Researcher: The target is ependymin from Elopomorpha, the eels and their relatives. Its site is a largely hydrophobic face of strands, bordered by loops and a short helix.

The target sequence is: MQAFSLAIISLCLASDAWAQKPHPCTSPPLLVGSFSAAGPGGKFWSYGKYNYDALGQRVRFFEYGKTKNETFFMDLLMLFQEGVLYEISWETQSCEKMALEESFHPMEVPHNSTFLGQTVIGSSSGHGQGLLVNTWAGEVEEAHAKYMTTVTEHGCLPVSSLYHTEETGWMVISYFDNLIGIEDPQVFFPPPFCQTAKIEGTTNFLKVVF

The starting design, a 67-residue minibinder with three helices, is: QDFFDDDDVDSFLKSFLKKLKKSGFSKKEQRRMLLILLMVVMFRGFFGGNPEYLKLYAKVLKELEDD

The two are predicted to dock like this:
């Protein structure tokens, strides 16, 4: 085998391996989906639905959950461009309106994550029968935190995230029923009974005032 | 602005809890505010992939557990 032929084979192999390595990705800008979350020790769990619009910087959460001694339901509308949050109570047909001074941040794999591997959900041997997923990991030394997150190769849709801190133990979120696009854009508008809601001086709890 | 522009997680949560105790809210209303904080932090931490917010998320869960 000539030296030129060996160099070509080596370049092709390295090029194929290099070209197949994924990079941290960002979710589609318009998503709807469901999630479940669990805290350490089995004392907290929740299940909910999210609507996500990165173009308008808007999020709607519907969450049912259980703390140690209490079940809850929350309907939360976050409007980052407007700088407001609505907590919506359909049972009482009332709203709490609050200042939301947090910056919007898109759903994404953290840029400095380490790629752990790519796997298939479903069949790896059937055409169109498998879902290709990428698993990423990282650490935040200052927070003493480790994370592991799995997203789809095509579309960067969330599948699961695990987080561990020495102080609290393991936390997990699972995502499912993820669909690209927003079926009902009315979810990003407060209901009519929210029209009288006002931000009062004592409701700015989401920002430390100094 | 982010919760931690000028503060760490513990400083933010301490200030938040102090504000709740001075608010005149009932214990039920204070728990409601903690749940709202938890959901905002869930978005930034789990959905946005920010580990500092996941640390805050865990500490808010601990507060809800102790109440």
């Amino acid at each position: 085998m000539q030296a030129f032929s060996l160099a070509i084979i080596s370049l092709c192999l390295a090029s194929d391996a290099w070209a197949q390595k994924p990079h941290p990705c960002t979710s589609p800008p318009l998503l709807v989906g469901s999630f479940s979350a669990a805290g350490p020790g089995g004392k907290f769990w929740s299940y909910g639905k999210y609507n996500y619009d990165a173009l308008g910087q808007r999020v709607r959460f519907f969450e049912y959950g259980k703390t140690k001694n209490e079940t809850f339901f929350m309907d939360l509308l976050m409007l980052f461009q407007e700088g407001v949050l609505y907590e919506i109570s359909w049972e009482t047909q009332s709203c709490e309106k609050m200042a939301l001074e947090e910056s919007f941040h898109p759903m994404e794999v953290p840029h400095n994550s380490t790629f752990l591997g790519q796997t298939v959900i479903g069949s790896s041997s059937g055409h169109g029968q498998g879902l290709l997923v990428n698993t990423w990991a990282g650490e935040v030394e200052e927070a003493h935190a480790k994370y592991m997150t799995t997203v789809t190769e095509h579309g960067c849709l969330p599948v699961s995230s695990l987080y561990h801190t020495e102080e609290t133990g393991w936390m997990v979120i699972s995502y499912f029923d993820n669909l690209i696009g927003i079926e009902d854009p009315q979810v990003f508008f407060p209901p009519p009974f929210c029209q009288t809601a006002k931000i009062e001086g004592t409701t700015n709890f989401l920002k430390v005032v100094f | 602005q982010d919760f931690f522009d000028d503060d760490d997680v513990d400083s933010f949560l301490k200030s938040f809890l102090k504000k709740l105790k001075k608010s005149g809210f009932s214990k039920k209303e204070q728990r409601r505010m903690l749940l709202i904080l938890l959901m905002v932090v869930m978005f930034r931490g789990f959905f946005g992939g920010n580990p500092e917010y996941l640390k805050l998320y865990a500490k808010v869960l601990k507060e809800l557990e102790d109440d």

Modeller: All structures and binding outcomes here are computed, not measured. Each variant changes the binder and is compared with the running best, initially this starting design.

Researcher: What does p.Phe46His + p.Gly48Lys + p.Tyr57Pro do?

Modeller: It is predicted to bind far worse, and the binder shifts. In helix 2, His46 loses phenylalanine's packing against target Tyr163 and Ile173, although Lys48 gains a salt bridge to target Glu102. Pro57 still meets target Met171 but may distort helix 3. No single change can be blamed.

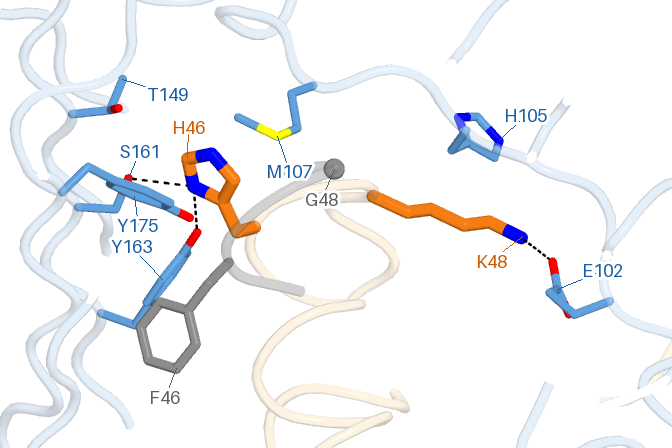
Changes p.Phe46His + p.Gly48Lys near target Glu102, His105, Met107 and Tyr163, with old side chains gray, new ones orange and target residues blue. Each close-up shows one of several predicted models, with close polar atoms joined by dashes; the text goes by what most predictions agree on, which may be fewer bonds.

Researcher: And p.Arg31Leu + p.Phe46Tyr + p.Leu54Met?

Modeller: Predicted binding is far worse, with no reliable placement from which to read new contacts. Leucine cannot keep binder Arg31's salt bridge to target Glu70, and the other changes may disturb packing around target Tyr163.

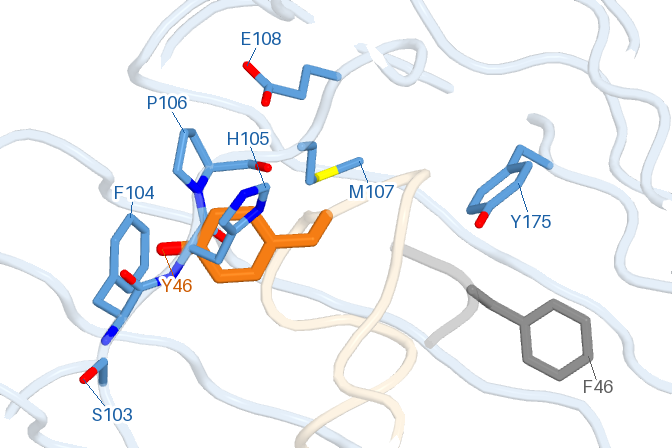
Change p.Phe46Tyr, overlaid on the earlier pose, near target His105, Met107 and Tyr175.

Researcher: What about p.Gln1Glu + p.Phe3Tyr + p.Phe46Val?

Modeller: This variant is predicted to bind far worse. Binder residue 3 leaves target Glu102 for Glu142, losing a backbone hydrogen bond. Binder Val46 still reaches target Tyr163 and Ile173, but probably fills that space less fully than a ring.

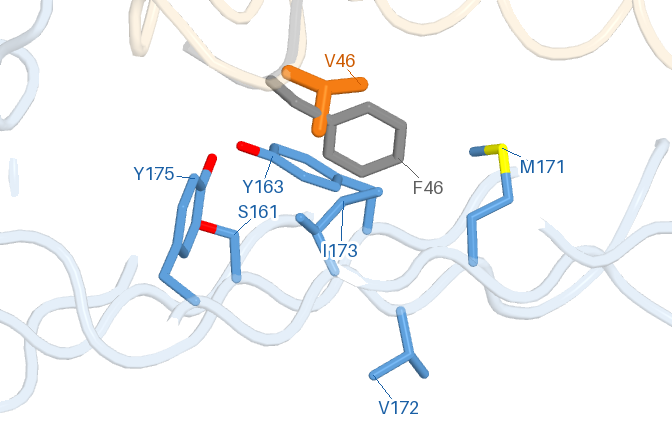
Change p.Phe46Val beside target Tyr163, Ile173 and Tyr175.

Researcher: How does p.Ile36Leu fare?

Modeller: Far worse, the prediction says. This helix 2 residue keeps target Met74, Leu76 and Met98 but loses Leu85 and Glu87. Both side chains are hydrophobic and equal in size, so isoleucine's branching seems to fit these strands better.

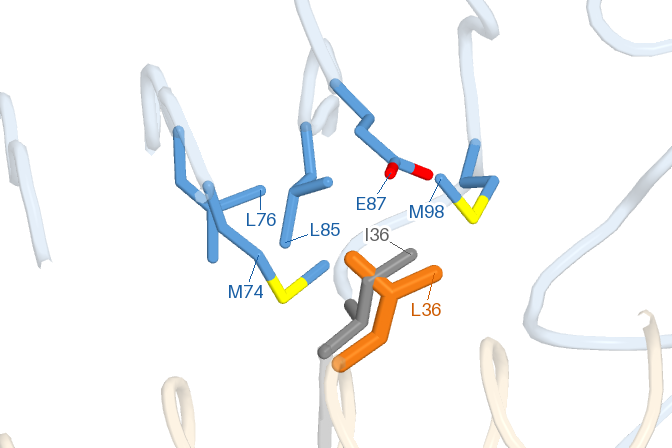
Change p.Ile36Leu among target Met74, Leu76, Leu85, Glu87 and Met98.

Researcher: And p.Leu54Phe + p.Leu64Lys + p.Glu65Asp?

Modeller: It is predicted to bind far worse. The original helix 3 residues rest against target Tyr163, Thr67 and Lys43, respectively. The variant's placement is too uncertain for contacts to explain the loss.

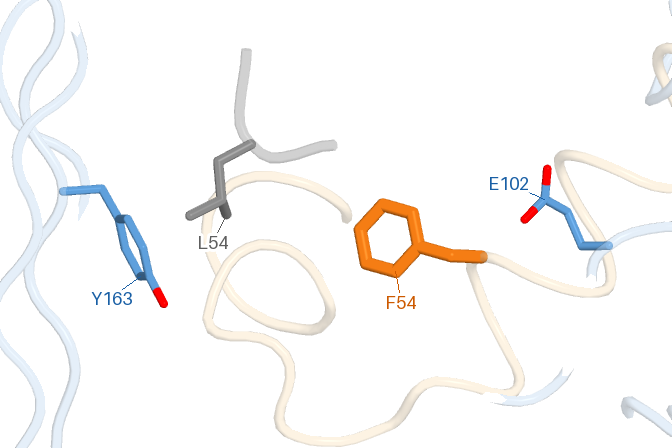
Change p.Leu54Phe, overlaid on the earlier pose, with target Glu102 and Tyr163.

Researcher: What happens with p.Arg44Lys?

Modeller: Predicted binding is about the same. Like arginine, this helix 2 lysine pairs with target Glu102 and hydrogen-bonds to the Ser103 backbone, though packing against target His105 goes. A long, positive side chain appears sufficient. The running best keeps arginine.

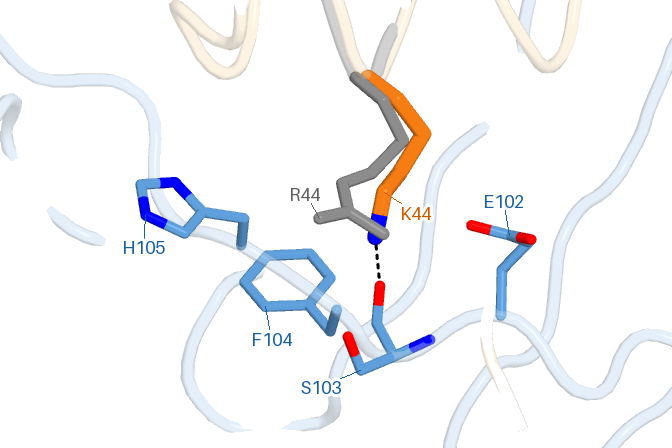
Change p.Arg44Lys beside target Glu102, Ser103 and His105.

Researcher: And p.Asp7Phe?

Modeller: That is predicted to bind far worse. In the binder's opening loop, aspartate lies against target Phe210, whereas phenylalanine only grazes Val209. Binder Asp2 and Phe3 also lose hydrogen bonds to target Ser103 and Glu102, suggesting that the loop rearranges.

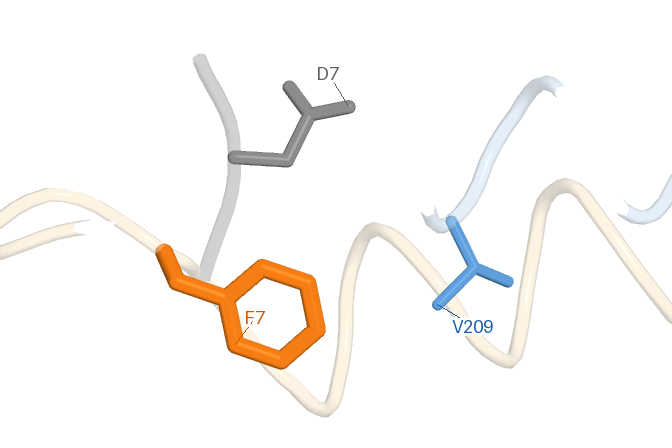
Change p.Asp7Phe near target Val209, with the old binder overlaid on the new pose.

Researcher: What about p.Leu61Ile?

Modeller: It is predicted to bind better and becomes the running best. Either side chain meets target Phe44 from helix 3. Elsewhere, binder Phe46 gains contact with target Val172 and a backbone hydrogen bond to Tyr163, while helix 3 loses some packing against target Tyr147 and Met171. The new branching may reseat the helices, but the contacts give no clear explanation.

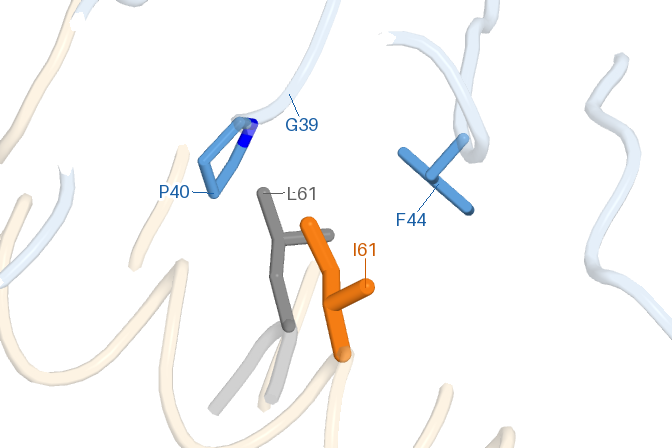
Change p.Leu61Ile beside target Gly39, Pro40 and Phe44.

Researcher: With that carried forward, what does p.Leu35Phe do?

Modeller: Binding is predicted to be far worse. The helix 2 ring retains target Phe72 and Met74 and adds Thr67 and Glu70, but the binder's first residues lose hydrogen bonds along target Glu101 to Ser103. Extra bulk here may compromise the fit elsewhere.

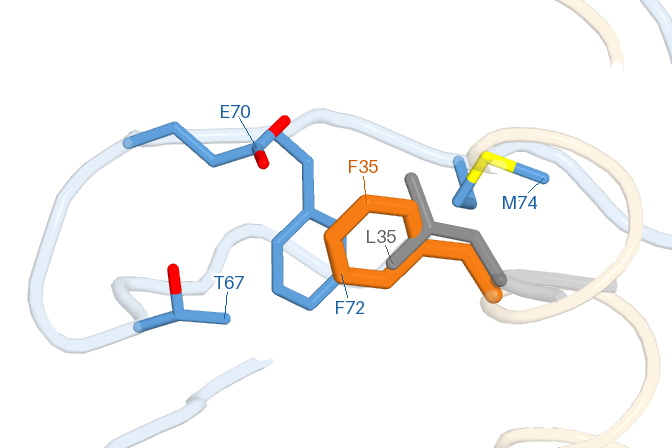
Change p.Leu35Phe among target Thr67, Glu70, Phe72 and Met74.

Researcher: And p.Phe12Trp + p.Phe16Arg + p.Glu52Leu?

Modeller: The prediction is essentially unchanged, so these are not kept. In helix 1, Arg16 trades target Phe205 for Val208 and Val209, which Trp12 also brushes. In helix 3, Leu52 settles against target Ala143. Gains and losses may cancel.

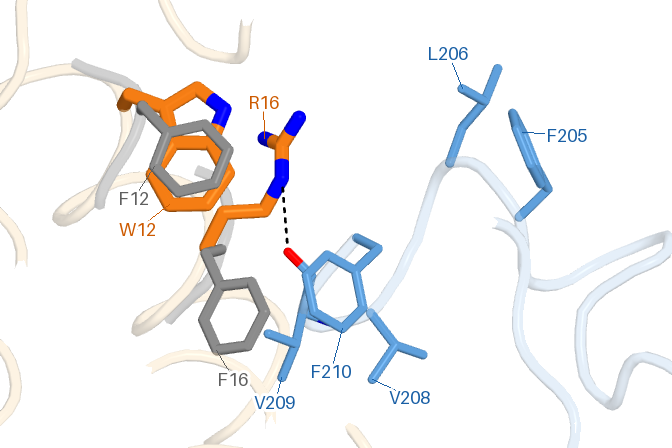
Changes p.Phe12Trp + p.Phe16Arg near target Phe205, Val208 and Val209.

Researcher: How about p.Gln1Lys + p.Pro51Gln + p.Leu54Thr?

Modeller: It is predicted to bind about equally well, and the running best stands. Binder residue 1 loses its backbone hydrogen bonds. In helix 3, Gln51 exchanges target Ala143 and Ala145 for Tyr147 and Tyr163, perhaps compensating for the smaller Thr54, which keeps target Tyr163 but loses Met171.

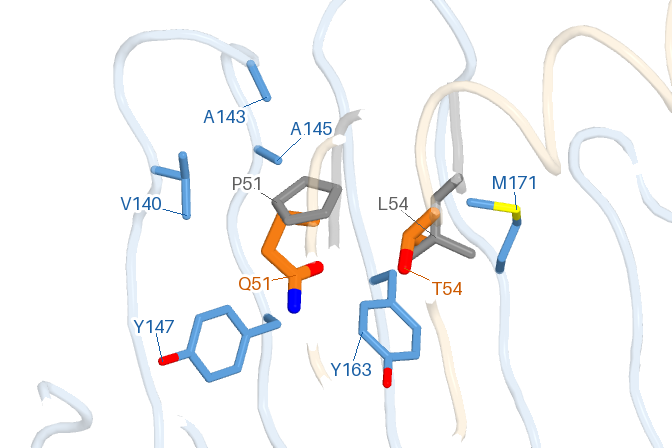
Changes p.Pro51Gln + p.Leu54Thr near target Val140, Tyr147, Tyr163 and Met171.

Researcher: And p.Leu20Ile + p.Phe46Met + p.Ala58Arg?

Modeller: Predicted binding is far worse, and the binder cannot be placed with confidence. Flexible methionine may poorly replace the ring against target Tyr163 and Ile173, or arginine may crowd target Pro40 and Thr168, where alanine fits. Binder Leu20's packing against target Phe205 could also suffer.

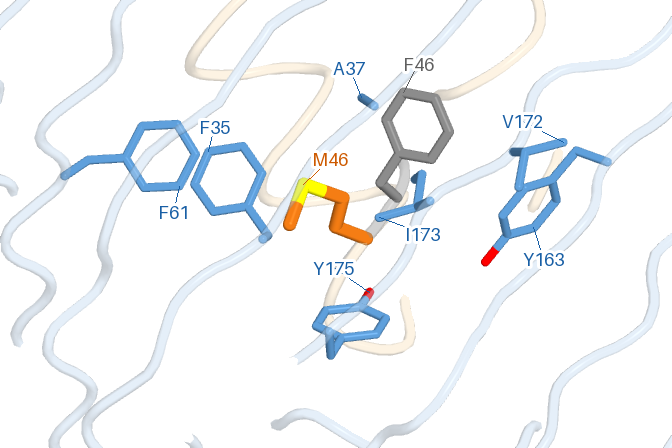
Change p.Phe46Met among target Phe35, Tyr163, Ile173 and Tyr175.

Researcher: What does p.Gly48Ala do?

Modeller: It leaves predicted binding about level and is not adopted. At the end of helix 2, alanine's methyl rests against target His105, which glycine hardly reaches. Binder Arg44 loses its hydrogen bond to the target Ser103 backbone, possibly offsetting that.

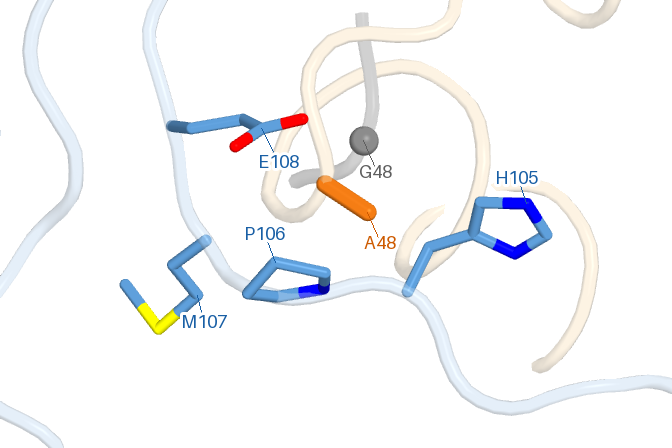
Change p.Gly48Ala beside target His105 and Pro106.

Researcher: And p.Met39Thr + p.Gly48Ala + p.Leu54Tyr?

Modeller: This variant is predicted to bind better, and all three changes join the running best. In helix 2, Thr39 gives up target Met74, keeps Phe61 and Leu76, and offers a hydrogen bond to Glu63, a carboxylate that methionine merely lies against. Binder Tyr54 trades target Met171 for Tyr147 while retaining Tyr163, placing a ring among rings. Binder Ala48 again meets target His105. Since it makes little difference alone, the gain probably needs one or both other changes.

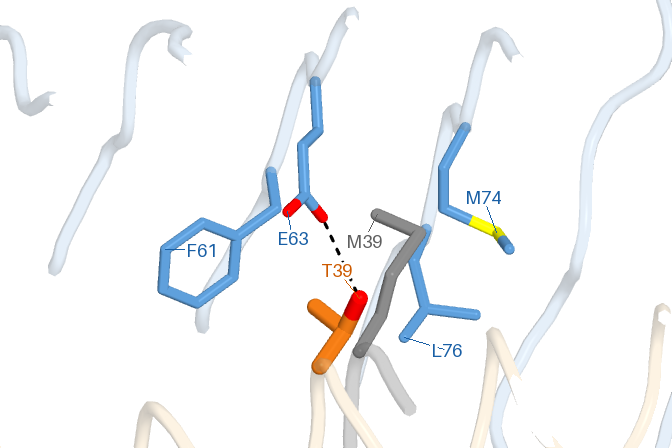
Change p.Met39Thr among target Phe61, Glu63, Met74 and Leu76.

Researcher: What about p.Asp2Gln?

Modeller: It is predicted to bind worse. Binder Asp2 sits near the like charge of target Glu102 but hydrogen-bonds to Ser103. Glutamine loses those bonds and only skims target Phe210, while its binder neighbours lose their backbone bonds. That network seems to outweigh any relief from repulsion.

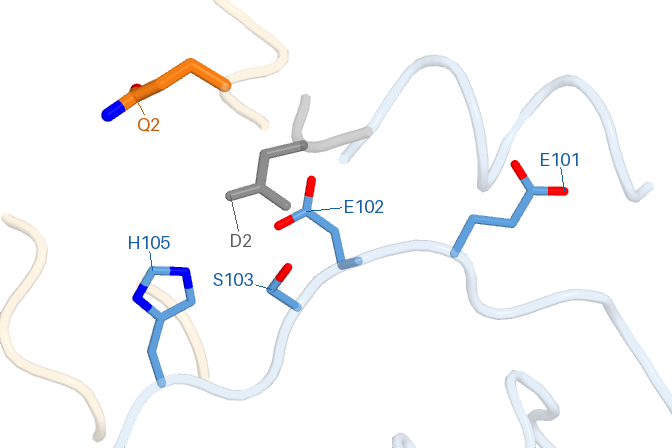
Change p.Asp2Gln with target Glu101, Glu102 and Ser103.

Researcher: And p.Lys19His + p.Phe43Arg + p.Asn50Glu?

Modeller: The prediction is for far worse binding. Phe43 in helix 2 occupies a pocket of target Tyr52, Val59, Phe61, Phe80 and Phe104, whereas arginine instead hydrogen-bonds to target Ser174. Binder His19 meets target Phe73, and binder Glu50 has no lasting partner. A charge unsuited to that hydrophobic pocket is a plausible cause, though not an isolated one.

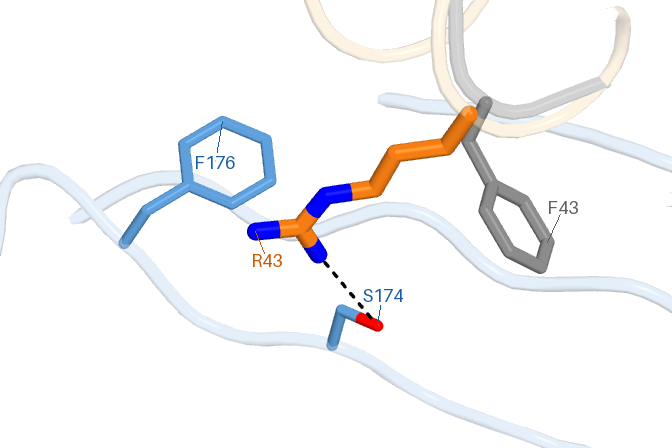
Change p.Phe43Arg near target Ser174 and Phe176, with the old binder overlaid on the new pose.

Researcher: How does p.Leu38Tyr fare?

Modeller: It is predicted to bind far worse. The helix 2 tyrosine keeps target Phe44 and adds a hydrogen bond to Ser46, yet binder Gln1 and Asp2 lose contacts with target Glu101 and Glu102. As at binder position 35, a larger side chain may unsettle distant contacts.

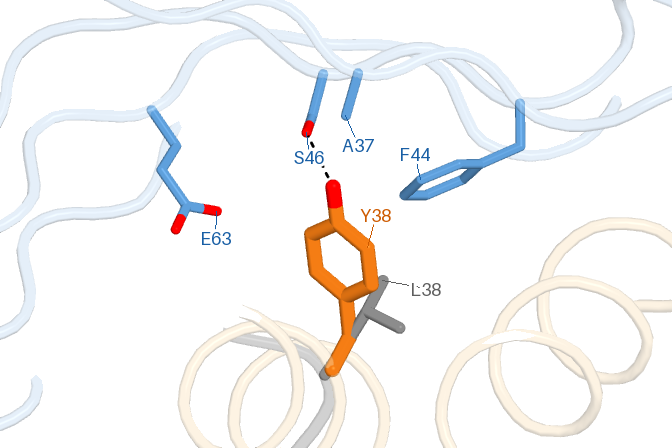
Change p.Leu38Tyr beside target Phe44, Ser46 and Glu63.

Researcher: Which design is best overall?

Modeller: The one carrying p.Met39Thr + p.Gly48Ala + p.Leu54Tyr + p.Leu61Ile. It is predicted to bind far better than the start, with a confidently modelled interface.

Its sequence is: QDFFDDDDVDSFLKSFLKKLKKSGFSKKEQRRMLLILLTVVMFRGFFAGNPEYYKLYAKVIKELEDD

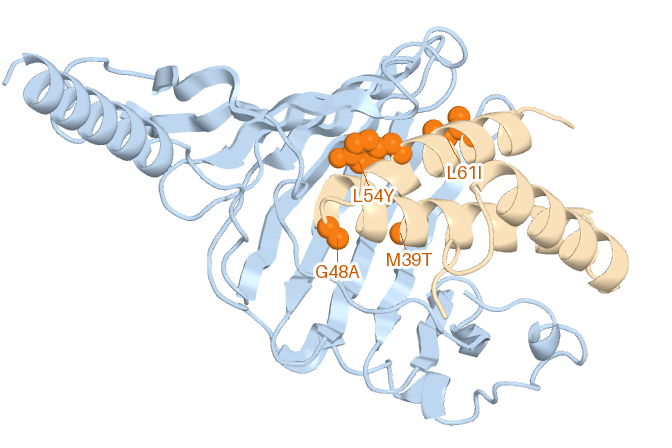
The final complex, with the target pale blue, the binder pale orange and side chains that differ from the start as orange spheres.

Researcher: So what does this target want from a binder?

Modeller: The predictions favor a mostly hydrophobic helix 2 fitted closely to the target's strands: isoleucine at 36, leucines at 35 and 38, and phenylalanines at 43, 46 and 47. Support for those rings is indirect, since 43 and 46 change only alongside other positions and 47 is never varied.

They also favor isoleucine at binder position 61, against target Phe44, and the combination of a small hydrogen-bond donor at 39 facing target Glu63, alanine at 48, and tyrosine at 54 beside target Tyr147 and Tyr163. Along target Glu101 to Ser103, they favor keeping the binder's opening loop, including Asp2 and Asp7, with either arginine or lysine at binder position 44.

They argue against aromatic bulk at binder positions 7, 35 and 38 and, less directly, against charge at 43 or replacing Phe46. An added local contact can accompany worse predicted binding, so each change needs judging across the whole interface.